Side-chain swaps in an antibody Fv against Pyropia yezoensis ycf54

The target, uncharacterized protein ycf54: MTTYYFALASQNFLLVQEPLEEVFRERVNYYQSNNKAIDFWLIPNPSFLEKPEMISFKNLVPKDAVAIISTNPIFINWLKLRIGYICIGQFEDNLQLSEESLNITVLTDKI

The starting Fv: VH: EVQLVQSGAEVKKPGESLKISCKGSGYNFEENTIGWVRQMPGKGLEWMGYIFLEMSDTRYSEKFKVQVTISADKSISTAYLQWSSLKASDTAMYYCARISAGSPHFGAFDVWGQGTLVTVSS VL: DIVMTQTPLSLSVTPGQPASISCRSSQSLRDIAGNNELHWYLQKPGQSPQLLIYEVSNRFSGVPDRFSGSGSGTDFTLKISRVEAEDVGVYYCMQTLSPPLTFGQGTKVEIK

Folding the sequences together gives this model.
């Protein structure tokens, strides 16, 4: 059982309107400067929204949602302050996230 | 006990530099955020900016962005607000405050410093 | 910038009577999940501001239950069910939905 923290928005807002590439570059540079492994992932149309406890998030997020997830809540707090408007939350994963995690693309090298 | 303790009152002349401090204790300072808030005499509260301490990421209100510098020294759990050249209009009370950390984070200022009165006059 | 407008700007209340303060935002404070990023502070005379209510209706630790908050979207209300002498001061709403973080102008509450 692992707690994941997330930032959630529409794909249009987060991937098109916001300077997410710049935000990720700043975080990656911080991690590299401190010899830390990347601990966050970008998940389009996240399947964790299908969980019963996520119904309020699913109902409010358009069909083309995207999540940024991490095991580090400090990073998610930073995203909330830096970007604004996004919602943040958390979930516990037993099985479903492991399958989705295998499909997650790490985007930090697309700078 | 979670505390933010600010440096003492300052009396300065126009054109002088100033750096005031905000020291945190009783919590993990560097995993949190410190905001700065101005209150001009007899006026309301104005957000000036914050520093997200883990990354030393600073953000400013547009009004203050070229007028002050926000910084920190994490080794002594201290944030700073700094002017290179004070003006009489900088006369105000200055507060530091912690943005609350939760899971999920809710972003309110939950702990405030006692304030630093800055007086700038000829 | 999200503009926060408080009414009234000043309020004189007989001890034991209710008080109500309105806060309006220039745009919805609702994030994608429907949480409203609106908070209330009290600054007592000669003191630093203190958090009263976070996220519309949650009382901060140690805040008496005579304080309550409500509202959503652009309209929010702080209520004091029975005003006491220690409640004197200036009340501010603040939004944290989007930078820059912004405060209302303040509502001064006085006794009598």
């Amino acid at each position: 059982m692992t707690t994941y923290y997330f930032a959630l928005a529409s794909q249009n807002f987060l991937l098109v309107q916001e300077p997410l590439e710049e935000v990720f570059r700043e975080r990656v540079n911080y991690y590299q400067s401190n010899n830390k492994a990347i601990d966050f992932w970008l998940i389009p149309n996240p399947s964790f929204l299908e969980k019963p406890e996520m119904i309020s998030f699913k109902n409010l997020v358009p069909k083309d949602a995207v999540a940024i997830i991490s095991t580090n809540p400090i990073f998610i707090n930073w995203l909330k302050l830096r970007i604004g408007y996004i919602c943040i939350g958390q979930f516990e994963d037993n099985l479903q996230l492991s399958e989705e995690s295998l499909n997650i693309t790490v985007l930090t090298d697309k700078i | 006990e979670v505390q933010l303790v600010q440096s003492g009152a300052e009396v300065k002349k126009p054109g002088e530099s100033l750096k005031i401090s905000c020291k945190g204790s009783g919590y993990n300072f560097e995993e949190n955020t410190i905001g700065w808030v101005r209150q001009m005499p007899g006026k309301g509260l104005e957000w000036m900016g914050y520093i997200f301490l883990e990354m030393s990421d600073t953000r400013y209100s547009e009004k203050f962005k070229v007028q002050v510098t926000i910084s920190a020294d994490k080794s002594i759990s201290t944030a700073y607000l700094q002017w290179s050249s004070l003006k009489a209009s900088d006369t105000a009370m200055y507060y530091c405050a912690r943005i609350s950390a939760g899971s999920p984070h809710f972003g309110a200022f939950d702990v405030w410093g006692q304030g630093t009165l800055v007086t700038v006059s000829s | 910038d999200i503009v926060m407008t408080q009414t009234p700007l000043s309020l004189s209340v007989t001890p034991g009577q209710p008080a109500s303060i309105s806060c309006r935002s220039s745009q919805s404070l609702r994030d994608i999940a429907g949480n409203n990023e609106l908070h209330w502070y009290l600054q007592k005379p000669g003191q630093s501001p203190q958090l009263l209510i976070y996220e519309v209706s949650n009382r901060f630790s140690g805040v008496p239950d005579r304080f309550s908050g409500s509202g959503s979207g652009t309209d929010f209300t702080l209520k004091i069910s029975r005003v006491e002498a220690e409640d004197v001061g200036v009340y501010y709403c603040m939004q944290t939905l989007s930078p820059p973080l912004t405060f209302g102008q303040g509502t001064k509450v006085e006794i009598k």

Numbering is sequential along each chain. Antibody residues are marked HC (heavy chain) or LC (light chain), and unmarked residues are the target's. The HC covers a helical patch around Ile74, Trp78 and Leu81, bordered by charged Glu26, Arg27 and Arg82. The LC meets Lys80 and the loop and strand from Tyr85 to Cys87. All structures and binding effects here come from a computational model, not from measurement.

The first design, HC D57S + LC I32L, is predicted to boost binding and becomes the current lead. HC Asp57 hydrogen-bonds to Trp78 but sits near the likewise negative Glu26, whereas serine hydrogen-bonds to Glu26. LC Leu32 keeps the isoleucine's contacts with Ala9, Val61 and Cys87, adding Ile86 and a backbone hydrogen bond with Tyr85. Less repulsion and a closer fit may both contribute.

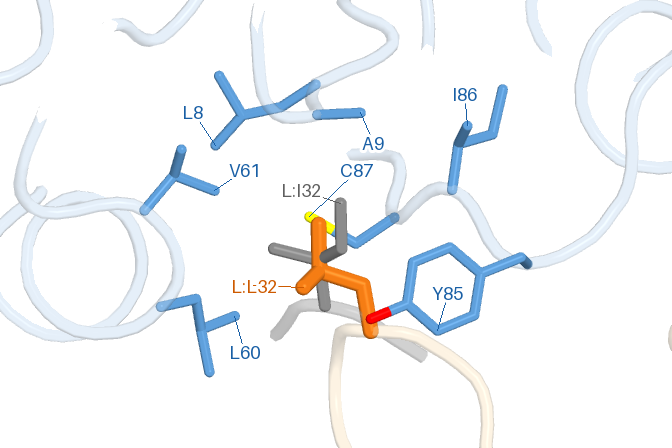
LC I32L near Ala9, Val61, Tyr85, Ile86 and Cys87, with the old side chain gray, the new one orange and target residues blue. In every panel, a dashed line is a polar contact in that particular model; the description keeps to bonds found in a majority of the models.

HC E31D + HC A101L + LC L97I comes out about level with the current lead and is not kept. The shorter HC Asp31 still reaches Ile74, HC Leu101 adds packing against Ile74, Asn77 and Trp78, and LC Ile97 moves a backbone hydrogen bond from Tyr85 to Gly84. Lost contacts with Asn72 and Arg82 may offset the gains.

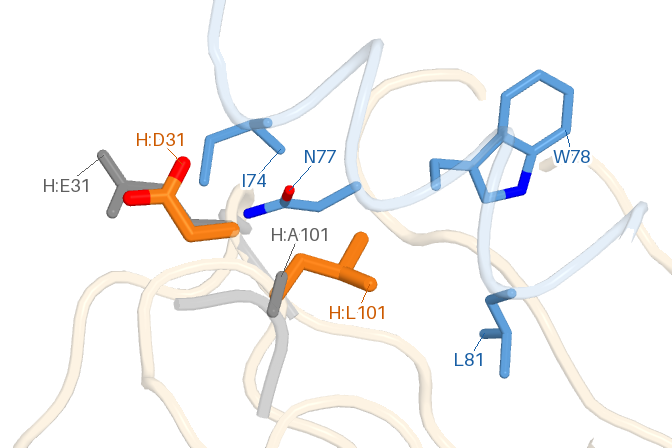
HC A101L and HC E31D with Ile74, Asn77, Trp78 and Leu81.

HC S57D + HC F106Y + LC L32I is predicted to be severely damaging and is dropped. HC Asp57 again faces Glu26, though it also pairs with Arg82, and LC Ile32 retains packing only against Cys87. HC Tyr106 adds hydrogen bonds to the backbone of Asn77 and Leu81. Undoing both earlier swaps is a plausible cause, but the tyrosine could share the blame.

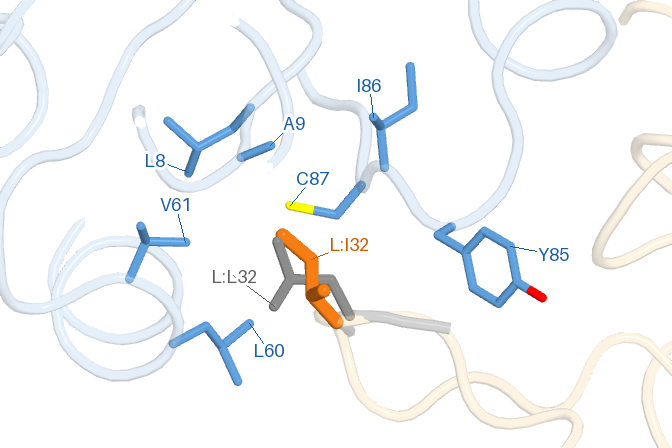
LC L32I among Ala9, Val61, Tyr85, Ile86 and Cys87.

With HC E31D + HC F106P + LC L97I, the prediction hardly moves and the current lead stays. Proline gives up the phenylalanine's contacts with Asn77 and Lys80, HC Asp31 stays on Ile74, and LC Ile97 lies against Gly84 and Tyr85. Either the ring matters little or its loss is compensated.

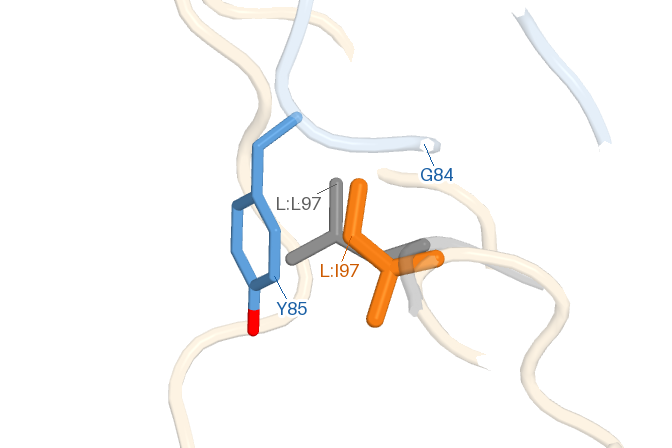
LC L97I beside Gly84 and Tyr85.

HC A101L + LC P99L + LC L101F is a better predicted binder and takes over as the current lead. HC Leu101 keeps alanine's backbone hydrogen bond to Asn77 while reaching across Ile74, Asn77 and Trp78. LC Leu99 rests on Arg82, which proline only grazes, and LC Phe101 reaches Leu81 where leucine has no steady partner. Fuller packing probably helps, though HC A101L brought no net gain in its earlier combination.

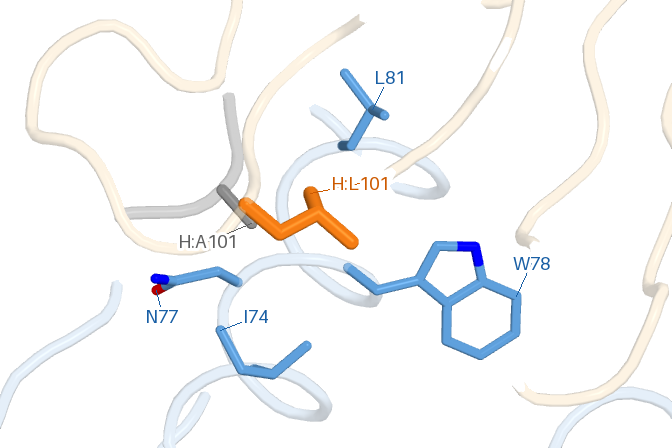
HC A101L facing Ile74, Asn77, Trp78 and Leu81.

HC T33L + HC G102S + LC L97I comes out slightly ahead in the prediction, and all three swaps carry forward. Both HC positions remain at the fringe of contact. LC Ile97 leans on Tyr85 where leucine meets Gly84, and LC Ser28 gains a hydrogen bond from its backbone to Tyr85. The small edge may come from this loop.

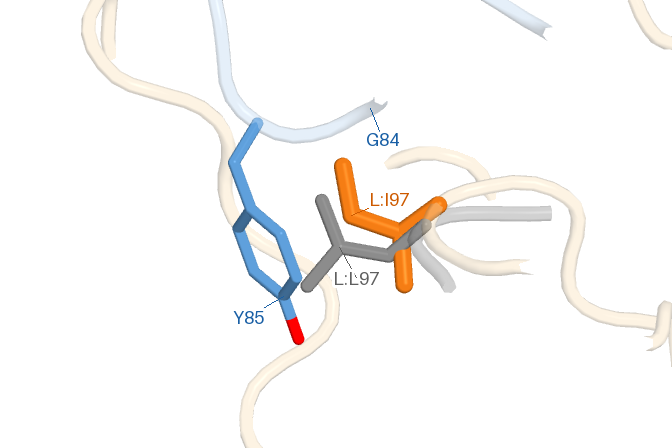
LC L97I at the loop residues Gly84 and Tyr85.

LC S28I + LC L99W is predicted to be tolerated, without displacing the current lead. LC Ile28 preserves the bond to Tyr85, as a backbone interaction allows. LC Trp99 finds no steady contact in place of leucine's with Arg82, and LC Phe101 leaves Leu81. The contacts don't explain why this costs so little.

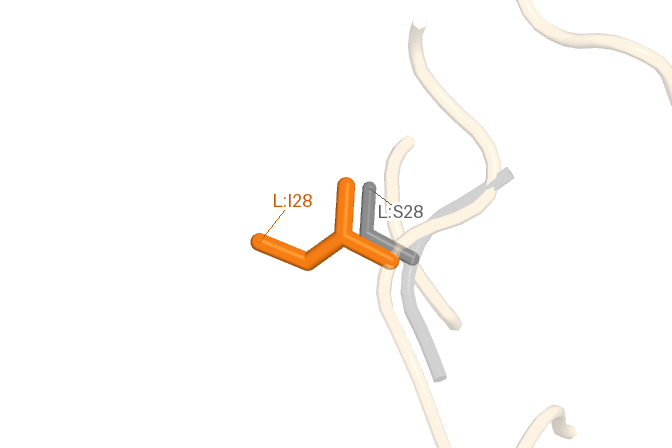
LC S28I, with no target residue near enough to draw.

HC E31D + HC L33F + HC F106P is expected to bind about as well as the current lead and is set aside. HC Phe33 settles against Trp78 and Leu81, which leucine only brushes, and HC Asp31 still meets Ile74. HC Pro106 keeps Asn77 but loses Lys80, Leu81 and Ile88, so the packing changes may cancel.

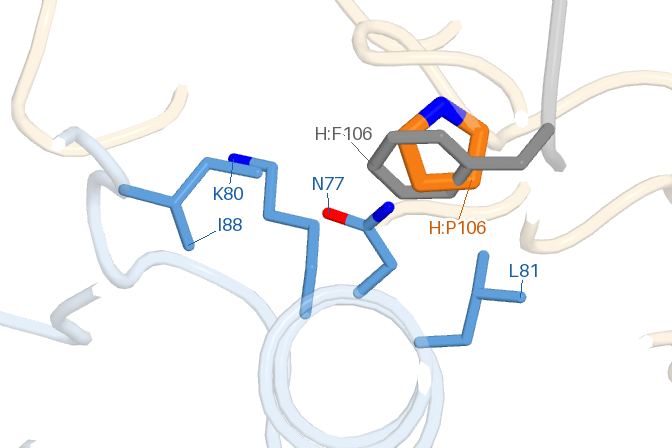
HC F106P with Asn77, Lys80, Leu81 and Ile88.

HC F52L + LC Q27M makes little predicted difference and is not adopted. HC Leu52 holds Trp78 but lets go of Ile74, while LC Met27, like glutamine, only skims Tyr85. An aromatic ring seems optional at HC position 52.

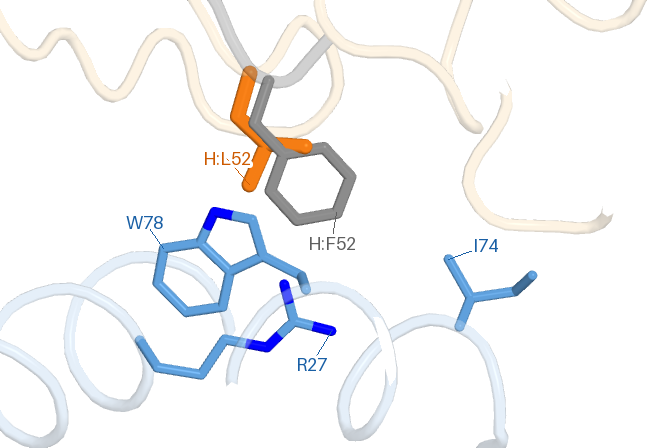
HC F52L near Arg27, Ile74 and Trp78.

For HC Y50W + HC F52E + HC R59H, the prediction is roughly a tie, leaving the current lead in place. HC Trp50 packs against Leu81 and Arg82 where tyrosine makes only glancing contact, and HC Glu52 keeps Trp78 but not Ile74. HC His59 sheds both arginine's salt bridge to Glu22 and its like-charge approach to Arg82, perhaps an even trade.

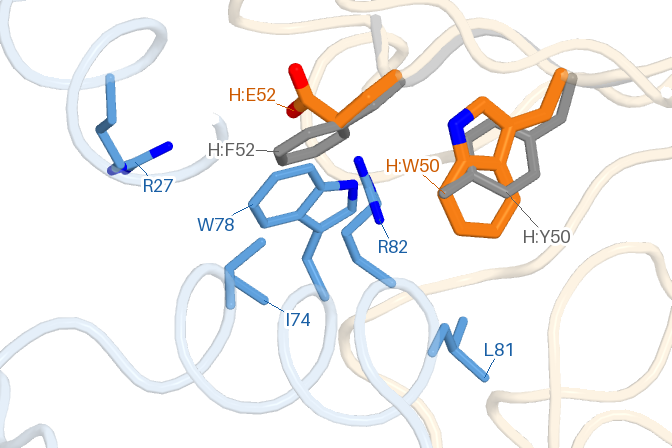
HC Y50W and HC F52E with Arg27, Ile74, Trp78, Leu81 and Arg82.

HC R59W + LC A33F is predicted to be neutral and goes no further. HC Trp59 stays against Arg82 without either of arginine's charge interactions. LC Phe33 extends to Phe57 and Leu60, where alanine hardly engages, yet the wider footprint brings no net benefit.

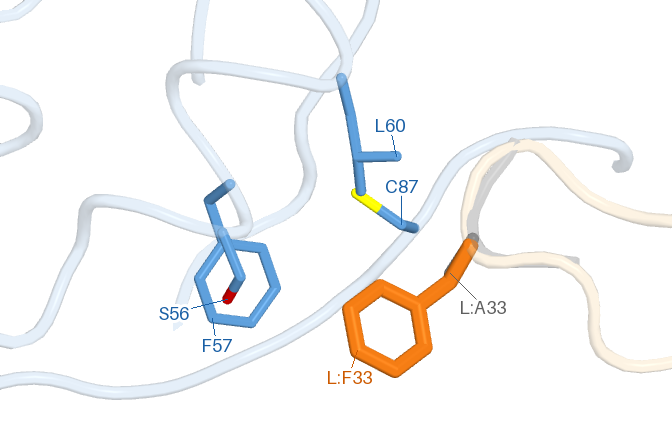
LC A33F near Ser56, Phe57, Leu60 and Cys87.

HC F106S + LC R30A + LC L99A is a comparable predicted binder, so the current lead holds. HC Ser106 and LC Ala99 lose their predecessors' packing, and LC Ala30 is as peripheral as the arginine. HC Leu33 picks up Leu81, but that hardly accounts for such tolerance.

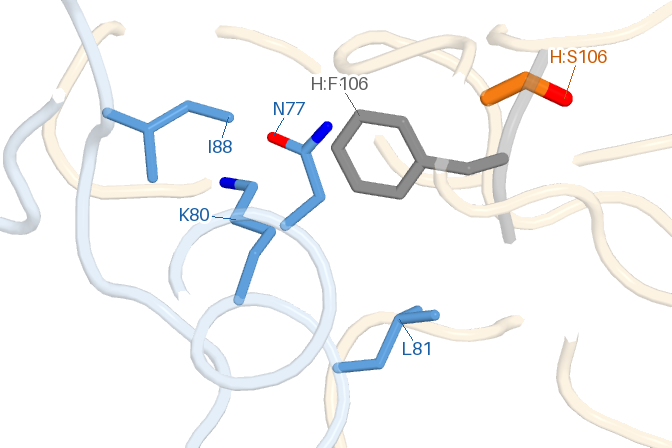
HC F106S with Asn77, Lys80, Leu81 and Ile88.

HC S57H + LC S28E + LC L32M leaves predicted binding about unchanged and is not retained. Histidine keeps serine's hydrogen bond to Glu26 and adds contact with Trp78. Both LC positions keep their backbone bonds to Tyr85, and LC Met32 trades Val61 for Ala9 and Phe13. The new residues seem to do much the same jobs.

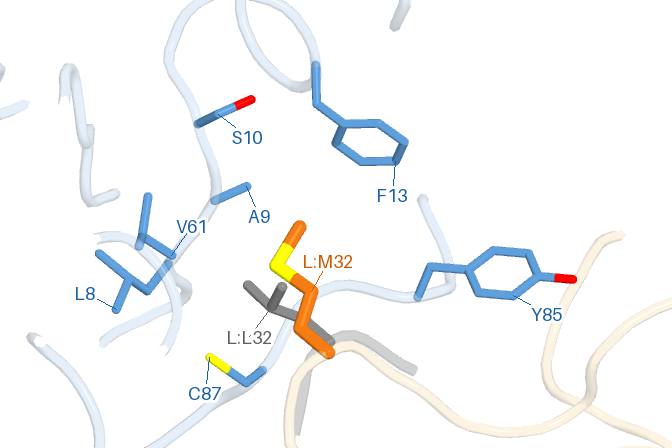
LC L32M among Ala9, Phe13, Val61, Tyr85 and Cys87.

HC R59D + LC L99Q comes out about even in the prediction and is not kept. HC Asp59 turns the like-charge pairing with Arg82 into a salt bridge but forfeits the one with Glu22. LC Gln99 replaces packing against Arg82 with a hydrogen bond to the Leu81 backbone. Each looks like one interaction exchanged for another.

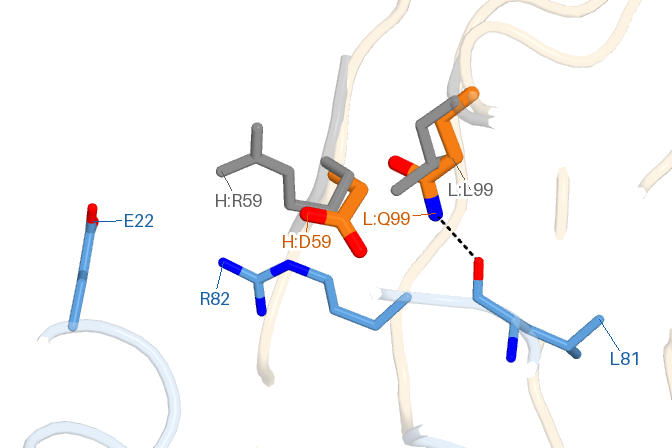
HC R59D and LC L99Q with Glu22, Leu81 and Arg82.

The best design overall is the sixth, carrying HC T33L + D57S + A101L + G102S and LC I32L + L97I + P99L + L101F. It is expected to be a far stronger binder than the start, and its interface is modelled with confidence.

Its sequence: VH: EVQLVQSGAEVKKPGESLKISCKGSGYNFEENLIGWVRQMPGKGLEWMGYIFLEMSSTRYSEKFKVQVTISADKSISTAYLQWSSLKASDTAMYYCARISLSSPHFGAFDVWGQGTLVTVSS VL: DIVMTQTPLSLSVTPGQPASISCRSSQSLRDLAGNNELHWYLQKPGQSPQLLIYEVSNRFSGVPDRFSGSGSGTDFTLKISRVEAEDVGVYYCMQTISLPFTFGQGTKVEIK

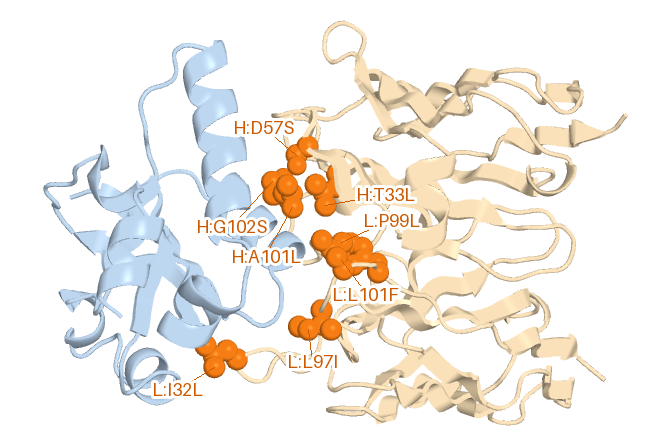
The final complex, with the target pale blue, the binder pale orange and side chains that differ from the start as orange spheres.

Because the swaps always come in groups, preferences at single positions are inferences. The predictions favor hydrophobic cover over Ile74, Trp78 and Leu81, supplied by HC Phe52, HC Met55, HC Ile99, HC Leu101 and LC Phe101. Along Tyr85 to Cys87, they favor leucine or methionine at LC position 32, possibly helped by LC Ile97. Opposite Glu26, they favor a hydrogen-bonding residue without negative charge at HC position 57, such as serine or histidine. Salt bridges from HC Glu54 to Arg27 and LC Asp31 to Lys80 complete the interface, though neither residue is varied.

HC positions 52, 59 and 106 and LC position 99 accept quite different side chains, and extra bulk at the rim brings no evident predicted gain. The combination to avoid is aspartate at HC position 57 with isoleucine at LC position 32, and tyrosine at HC position 106 remains suspect.